# Designing a minibinder for a bacterial DUF4365 domain-containing protein

Target sequence: MDTSQLEHIAEDHICSRLQQHGILVAKPKFDILGTDLLAFTDMKDGIKFCRIQSKGRSLLSSASSNVTIAKNHVSSGFIVFLYLVFCESDQRLYVFFESDIQQWSTNSKQKEYKLSISATTAKENLKHYEYDASKGKLIKAVIANAEASGEFHRLIYGCVSATLPPMVGAAFGTVINQND

Starting binder: MFLFHIEYKLKENEDEPAHHFLVLPNLENEEEAEEKEKEIKKALTKRLEKLGFEVEFVDVSAQEVELL

The predicted pose of the binder on its target:
Amino acid sequence: MDTSQLEHIAEDHICSRLQQHGILVAKPKFDILGTDLLAFTDMKDGIKFCRIQSKGRSLLSSASSNVTIAKNHVSSGFIVFLYLVFCESDQRLYVFFESDIQQWSTNSKQKEYKLSISATTAKENLKHYEYDASKGKLIKAVIANAEASGEFHRLIYGCVSATLPPMVGAAFGTVINQND
Amino acid sequence: MFLFHIEYKLKENEDEPAHHFLVLPNLENEEEAEEKEKEIKKALTKRLEKLGFEVEFVDVSAQEVELL
Repeated sequence: MDTSQLEHIAEDHICSRLQQHGILVAKPKFDILGTDLLAFTDMKDGIKFCRIQSKGRSLLSSASSNVTIAKNHVSSGFIVFLYLVFCESDQRLYVFFESDIQQWSTNSKQKEYKLSISATTAKENLKHYEYDASKGKLIKAVIANAEASGEFHRLIYGCVSATLPPMVGAAFGTVINQND
Repeated sequence: MFLFHIEYKLKENEDEPAHHFLVLPNLENEEEAEEKEKEIKKALTKRLEKLGFEVEFVDVSAQEVELL
């Protein structure tokens, strides 16, 4: 199966599973920093959302596979889903949050996180990342703690909670979902 | 609805640019989004300068996003 086709299938599964848990899903026209989908809990004032990268891999004809994520894609409110095909009748969906991705091995030369997948060990090694209703609740919590558009707006226009001069990287990271 | 990507870099910061995202649901077309891009760029640049930073650049780009 073509990797492009498989990742398209993965997005459909992700959308279906999130919508079943009451999460709104949107799709950007084109990729920016690995953003395949956006997820929201509501569209009220100060929209909060998380960014989702979809990965699809097949183990039908390969004993192993790899997933790579650029380090500069990963920030608070970034989530990776992995759709993994073990056989025709066994496909599974896994979810990795920011802290999970940061535990992957790194390729400092290419600035990537890497997850290595073996057909014989994947089910045991990834069992805690398999998507279920508890993961849907965690995604809602990630969205609830994400930077609201209104919070960034207040930082730009000088709200009281953001008037302290930020340390480079640190203050913006704690108030704004920045990769710095 | 539009997704805005904000990228900025401070002159004293040797690290990679900072990235920020926001979603604005109440824009009707790309022309309004382009006007908002310019507004955000100007406002963020002014804010950073007011806080005492020297700004190397602020880039803002918007794209339409469709709720599924």

All structures and binding outcomes here are computational predictions, and none has been measured.

## Leu68→Val

What does shortening the binder's C-terminal side chain do?

Result: Predicted binding is unchanged, so Leu68 stays. Valine loses contact with the target's Lys27 but still rests on Cys15, Val25 and Ala26, and its backbone keeps the hydrogen bonds to Gln19 and Val25. Leucine's extra reach appears dispensable.

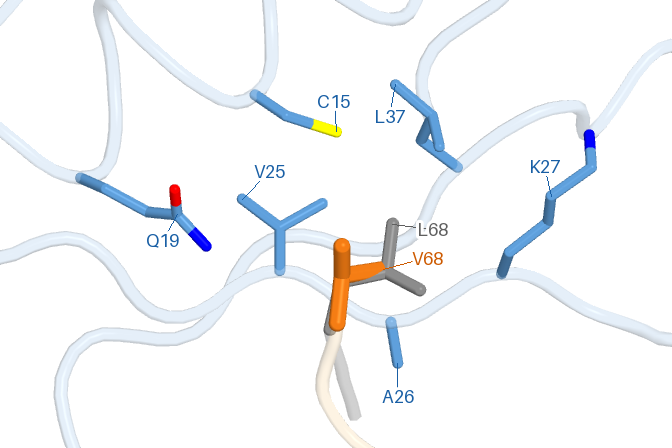
Leu68→Val beside target Cys15, Gln19, Val25 and Lys27, with the old side chain gray, the new one orange and target residues blue. Only one of the repeated predictions is pictured each time, with dashes for its possible hydrogen bonds; the text goes by what most predictions agree on, which may be fewer bonds.

## Asp15→Gly

Does removing an acidic side chain from a binder loop matter?

Result: Computed binding holds level, and the change is dropped. Neither residue touches the target consistently, so although the pose shifts, this position has no contact to lose.

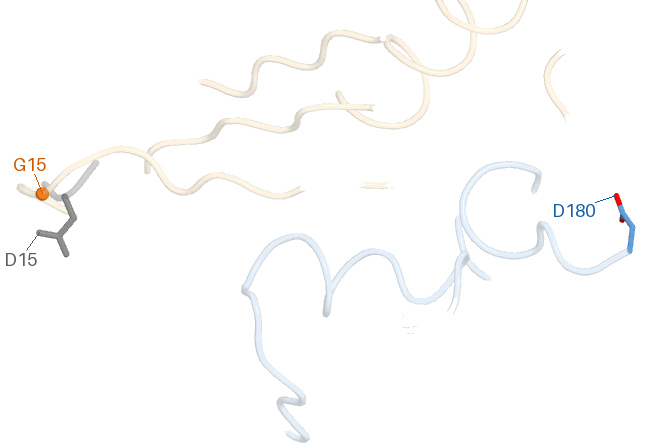
Asp15→Gly, shown with target Asp180.

## Glu30→Arg/Gln63→Asn

What if a charge on the binder's helix is reversed and an amide on its third strand shortened?

Result: Predicted affinity is about the same, and neither change is kept. Position 30 stays off the interface. Asn63 gives up glutamine's packing against the target's Pro28 but still contacts Phe30 and hydrogen-bonds to the backbone of Lys29 and Phe30. Either amide seems able to serve this target loop.

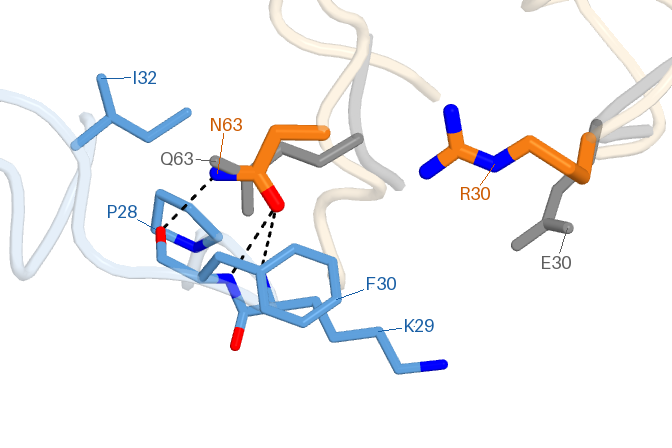
Gln63→Asn and Glu30→Arg, with target Pro28, Lys29, Phe30 and Ile32.

## His20→Arg/Phe53→Tyr

How does the binder fare with arginine on its second strand and a hydroxyl added to a loop ring?

Result: Predicted binding is stronger, making this the best design so far. Arg20 lies against the target's Phe152, as histidine did, and position 53 has no steady contact before or after. Elsewhere, binder His5 picks up target Leu33. These contacts explain little, and neither change can be credited alone.

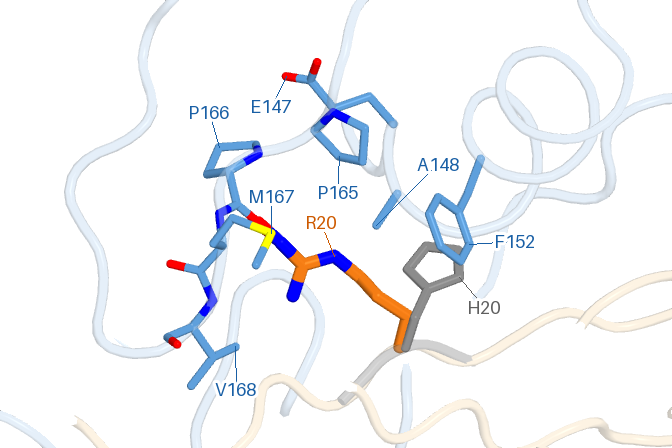
His20→Arg, with target Glu147, Phe152 and Met167 among the residues drawn.

## Asp15→Ser/Val23→Thr/Val65→Asp/Leu68→Trp

What follows from a loop serine, more polar residues on the second and third strands, and a bulky terminal ring?

Result: Predicted affinity is far lower, with no reliable binding pose, and the variant is discarded. Binder Val23 had rested on the target's Phe40 and Phe49, and Val65 on Ala26, Lys27 and Pro28. Burying a hydroxyl or a charge there could be costly, and tryptophan may crowd the site by target Cys15 and Val25. Position 15 had no steady contact. The causes cannot be separated.

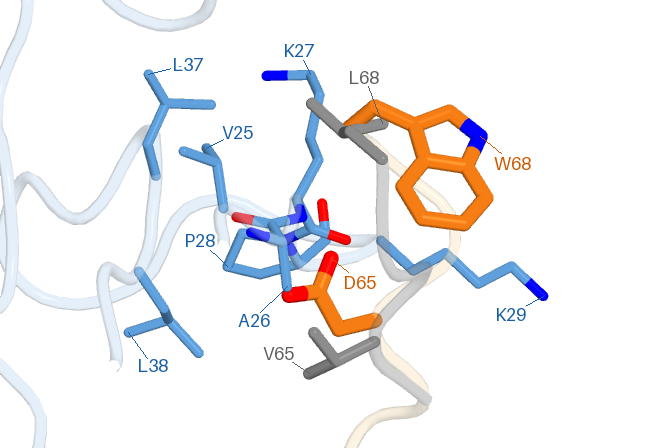
Leu68→Trp and Val65→Asp laid onto the earlier design's pose, near target Val25, Ala26, Lys27 and Pro28.

## Glu66→Gln

Does neutralizing an acid near the binder's C-terminus make a difference?

Result: Predicted binding is essentially unchanged, and Glu66 remains. Both residues form a main-chain hydrogen bond with the target's Lys27, an interaction that needs no side-chain charge.

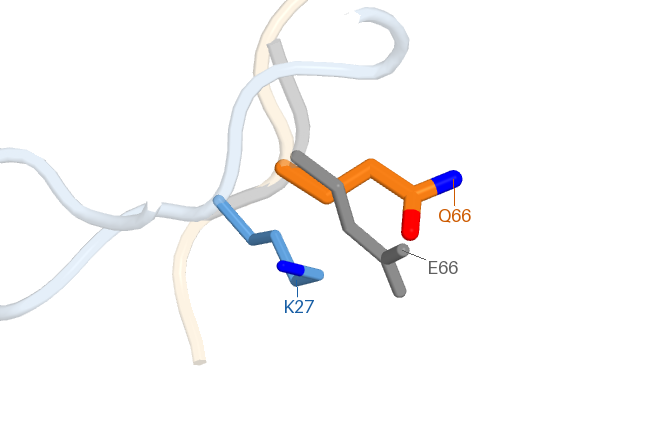
Glu66→Gln next to target Lys27.

## Tyr8→Phe

What happens when a ring on the binder's first strand loses its hydroxyl?

Result: Computed binding stays about level, so Tyr8 is retained. Tyrosine only grazes the target's Phe152, whereas phenylalanine settles against Met167 and Phe172. New hydrophobic contacts do not always raise predicted affinity.

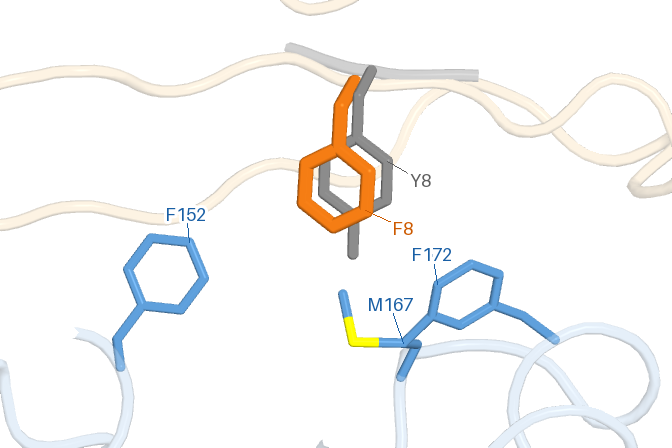
Tyr8→Phe with target Phe152, Met167 and Phe172.

## Leu22→Asp/Leu68→Phe

How does the binder respond when one leucine becomes acidic and another aromatic?

Result: Predicted binding is much weaker, no dependable pose emerges, and both changes are dropped. Leu22 had lightly touched the target's Phe49 and Ser149, and aspartate there might disturb the interface or the binder's own strand. Leu68 had fitted against target Cys15, Val25 and Lys27. Both variants with a ring at 68 lose their pose while valine is tolerated, suggesting limited room, though neither ring is tested alone.

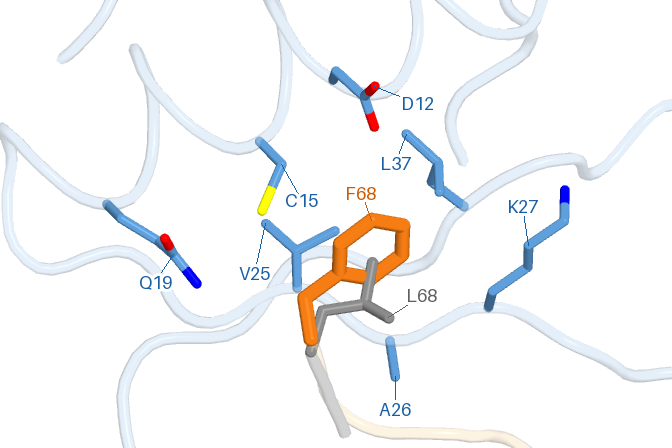
Leu68→Phe among target Cys15, Gln19, Val25, Lys27 and Leu37.

## Tyr8→Val/Glu16→Lys/Lys36→Ser/Ile40→Glu

What about a smaller strand residue combined with altered charges on the binder's loop and helix?

Result: Computed binding goes down, and the variant is set aside. Glu16 had formed a salt bridge with the target's Lys111, which another lysine cannot do. Val8 loses a light touch on target Phe152, and Glu40 loses isoleucine's slight contact with Ile156 and Tyr157. Position 36 makes no steady contact either way. The broken charge pair is a plausible cause, but it is not isolated.

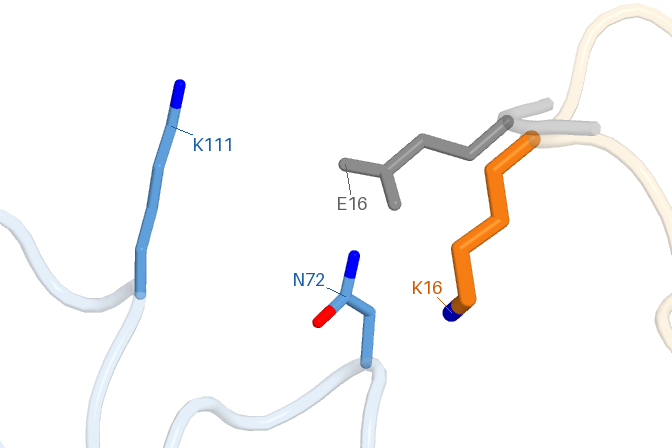
Glu16→Lys with target Asn72 and Lys111.

## Leu3→Phe

What does an aromatic side chain do early in the binder's first strand?

Result: This change is expected to enhance affinity, and the variant becomes the best design so far. Phenylalanine keeps leucine's contacts with the target's Pro28 and Leu38 and also reaches Thr35 and Phe49, probably filling this largely hydrophobic site more completely. As the pose shifts, binder Leu67 meets target Leu24 and Phe40, while binder Glu64 and Glu66 lose their main-chain hydrogen bonds to the target.

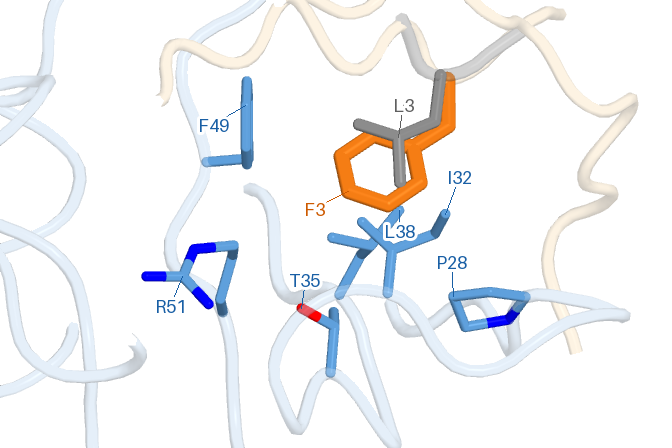
Leu3→Phe among target Pro28, Thr35, Leu38 and Phe49.

## Ala18→Pro/Arg20→His/Val23→Ala/Tyr53→Phe

What if the binder's second strand takes a proline and an alanine while positions 20 and 53 revert?

Result: Predicted binding is sharply reduced, leaving no trustworthy pose, and nothing is carried forward. In the best design so far, Arg20 forms a salt bridge with the target's Glu147 and lies on Phe152 and Phe172, while Val23 contacts Phe40, Ile47 and Phe49. Histidine and alanine would probably weaken those interactions. Positions 18 and 53 had no steady contacts, but proline lacks a backbone NH and could disrupt the strand.

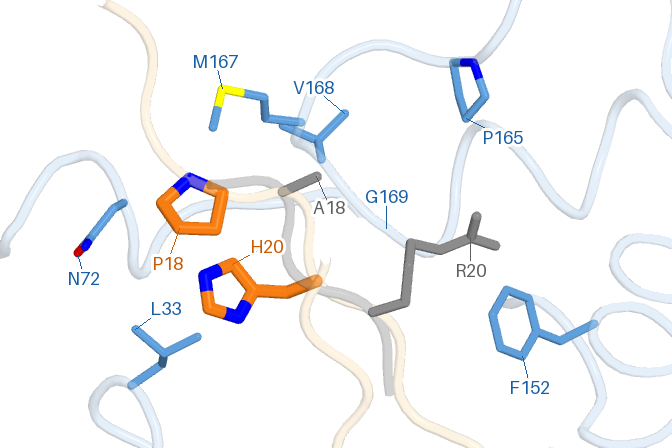
Arg20→His and Ala18→Pro laid onto the earlier design's pose, with target Leu33, Asn72, Phe152 and Met167.

## Phe3→Leu/Arg20→His/Tyr53→Phe/Val65→Ala

Where does the binder land with its starting residues restored and position 65 trimmed?

Result: Predicted affinity is lower, so the best design so far stands. Leu3 no longer reaches the target's Thr35 or Phe49, and His20 keeps Phe152 but loses Glu147 and Phe172. Ala65 merely brushes Ala26, Pro28 and Leu38, where valine sat firmly, and position 53 still has no steady contact. Main-chain bonds from binder Glu64 and Glu66 return, apparently without making up for these losses.

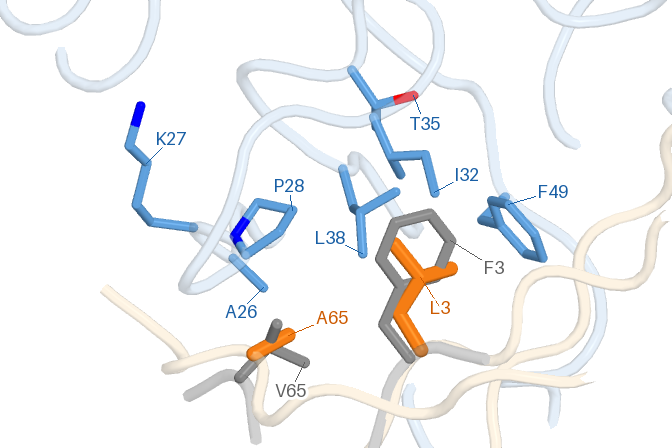
Phe3→Leu and Val65→Ala with target Ala26, Pro28, Thr35, Leu38 and Phe49.

## Phe4→Ile/His19→Asn/Lys42→Glu/Ser61→Ile

What comes of changing each of the binder's strands along with a charge on its helix?

Result: Computed binding goes up, and all four changes enter the best design so far. Ile61 packs against the target's Phe30, whereas serine only skimmed Ile32. Asn19 preserves histidine's contact with target Leu33, and positions 4 and 42 stay off the interface. The new hydrophobic contact is an appealing explanation, but the pose also shifts and no variant isolates it.

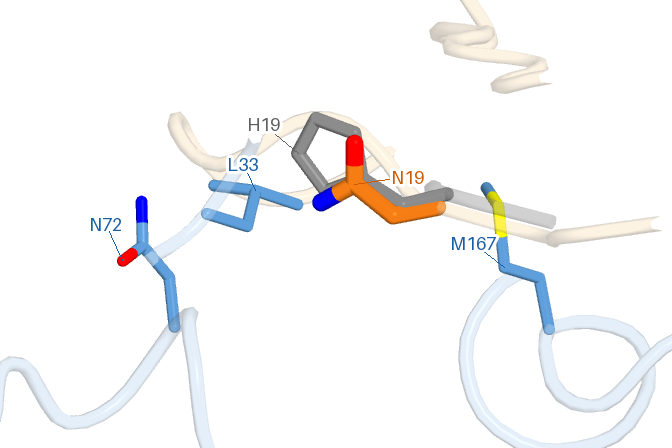
His19→Asn with target Leu33, Asn72 and Met167.

## Glu28→Lys

Does reversing a charge in the loop before the binder's helix matter?

Result: Predicted binding is unchanged, and Glu28 stays. Neither side chain has a steady partner on the target. Binder Leu51 gains contact with target Leu164, to no evident benefit.

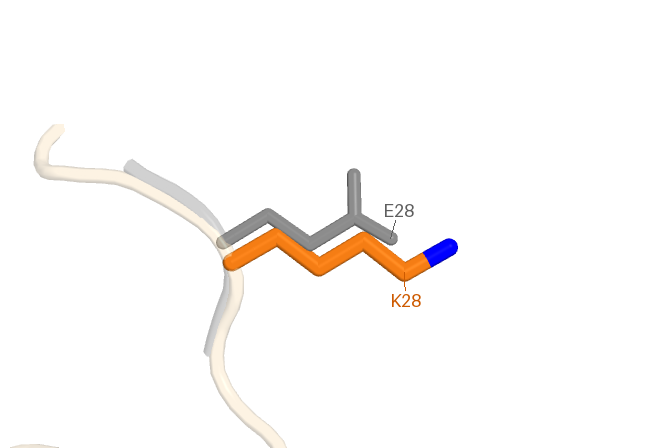
Glu28→Lys, with no target residue close enough to draw.

## Tyr8→Pro/Gln63→Met

How do a proline in the binder's first strand and a methionine in its third fare together?

Result: Predicted binding is far weaker, and both are rejected. Met63 lies against the target's Pro28, Phe30 and Leu33 but cannot make glutamine's hydrogen bonds to the Lys29 and Phe30 backbone, which asparagine had preserved. Pro8 trades a faint contact with target Met167 for one with Ile176 and may distort its strand. The pose shifts, separating binder Phe3 from target Phe49. Either change could be responsible.

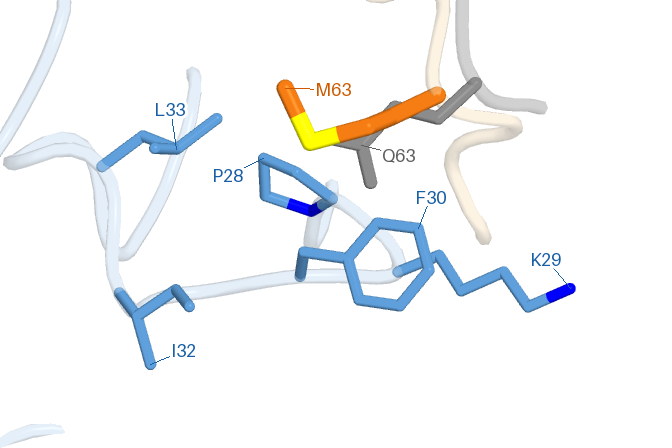
Gln63→Met with target Pro28, Lys29, Phe30 and Leu33.

## Phe3→Met

What if a flexible hydrophobic chain replaces the binder's ring at position 3?

Result: This change is expected to reduce affinity greatly, so Phe3 stays. Like leucine, methionine contacts the target's Pro28 and Leu38 but misses Thr35 and Phe49. In the shifted pose, binder Ile61 leaves target Phe30, and binder Val23 loses its backbone hydrogen bond to Ser149. Hydrophobicity alone seems insufficient here, and the broad, rigid ring may also help seat the rest of the interface.

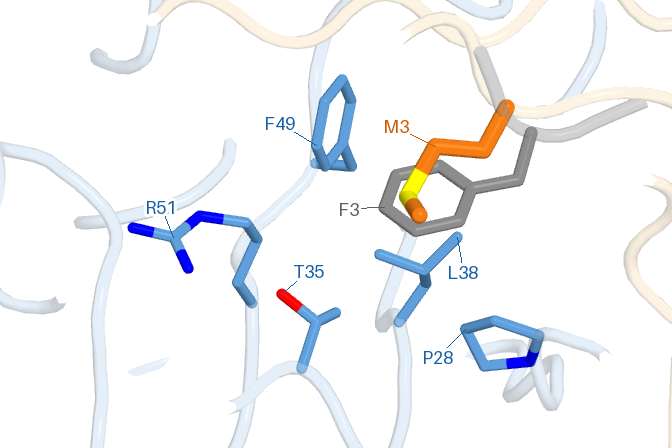
Phe3→Met among target Pro28, Thr35, Leu38 and Phe49.

## Glu30→Asp

What does a shorter acid do on the binder's helix?

Result: Computed binding is about the same, and the change is not adopted. Like glutamate and arginine before it, aspartate makes no steady target contact here.

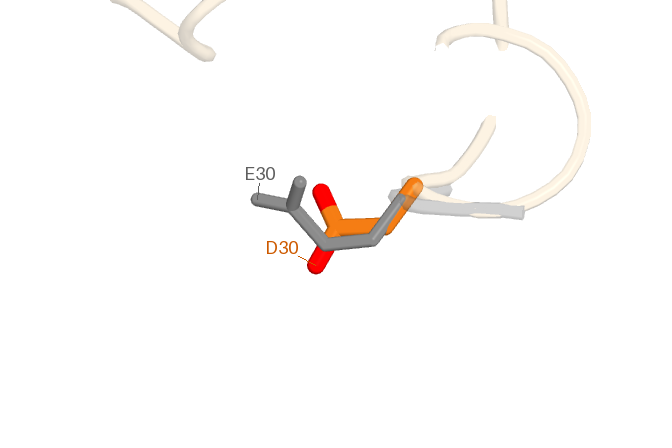
Glu30→Asp, with no target residue near enough to show.

## Leu10→Phe/Val23→Asn

What happens with a ring on the binder's first strand and an amide on its second?

Result: Predicted affinity is lower, and neither change is kept. Asn23 retains the target's Phe49 but loses Phe40 and Ile47, and its backbone bonds to Gly46 instead of Ser149. Phe10 loses leucine's marginal contact with target Ala171. A polar amide probably suits this hydrophobic patch poorly. Threonine and alanine at 23 also appear in variants with weaker predicted binding, though always alongside other changes.

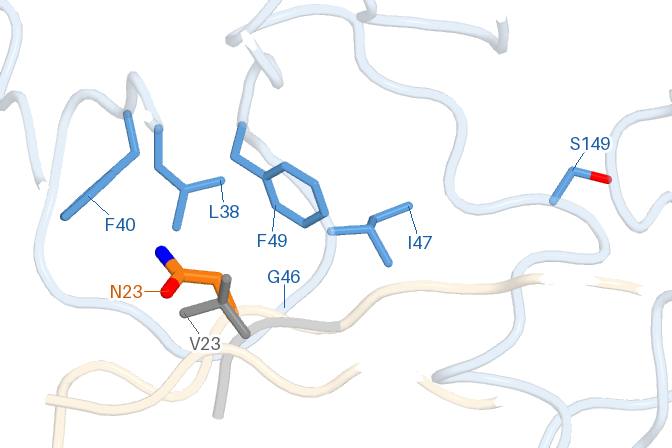
Val23→Asn with target Phe40, Gly46, Ile47, Phe49 and Ser149.

## The overall best design

The best design carries Leu3→Phe/Phe4→Ile/His19→Asn/His20→Arg/Lys42→Glu/Phe53→Tyr/Ser61→Ile. Its interface is modelled with confidence, and its predicted binding is far stronger than that of the starting binder.

Final sequence: MFFIHIEYKLKENEDEPANRFLVLPNLENEEEAEEKEKEIKEALTKRLEKLGYEVEFVDVIAQEVELL

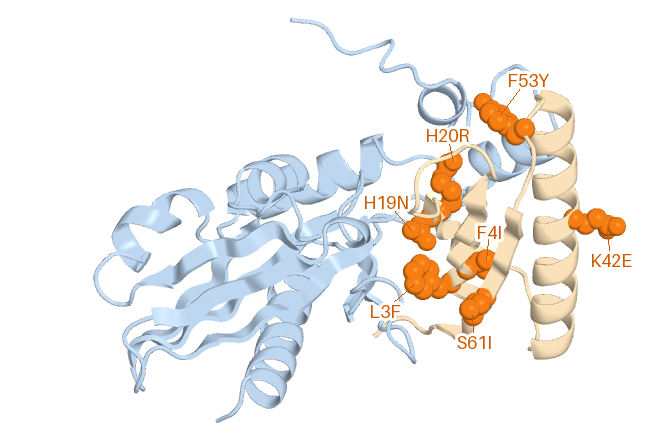
The whole final complex, with the target pale blue, the binder pale orange and side chains that differ from the start as orange spheres.

## What this target wants from a binder

The predictions most clearly favor phenylalanine at binder position 3, spanning the target's Pro28, Thr35, Leu38 and Phe49. Single changes show higher predicted affinity with this ring than with leucine or methionine.

Other preferences rest mostly on combined changes and are less certain. The models favor compact hydrophobic residues on the binder: Val23 against target Phe40, Ile47 and Phe49, Val65 against Ala26, Pro28 and Leu38, Ile61 against Phe30, and leucine or valine at 68 beside Cys15 and Val25. Binder Leu22 and Tyr53 add packing in the final model, on target Phe152 and on Ala171 and Phe172, respectively.

The favored polar contacts are an amide at binder position 63 for the backbone of target Lys29 and Phe30, and salt bridges from binder Glu16 to target Lys111 and from binder Arg20 to target Glu147.

The predictions argue for avoiding prolines in the binder's strands, polar or undersized replacements for Val23 and Val65, an acid at 22, and rings at 68. The changes tried at binder positions 15, 28 and 30, which lack steady target contacts, offer no predicted gain.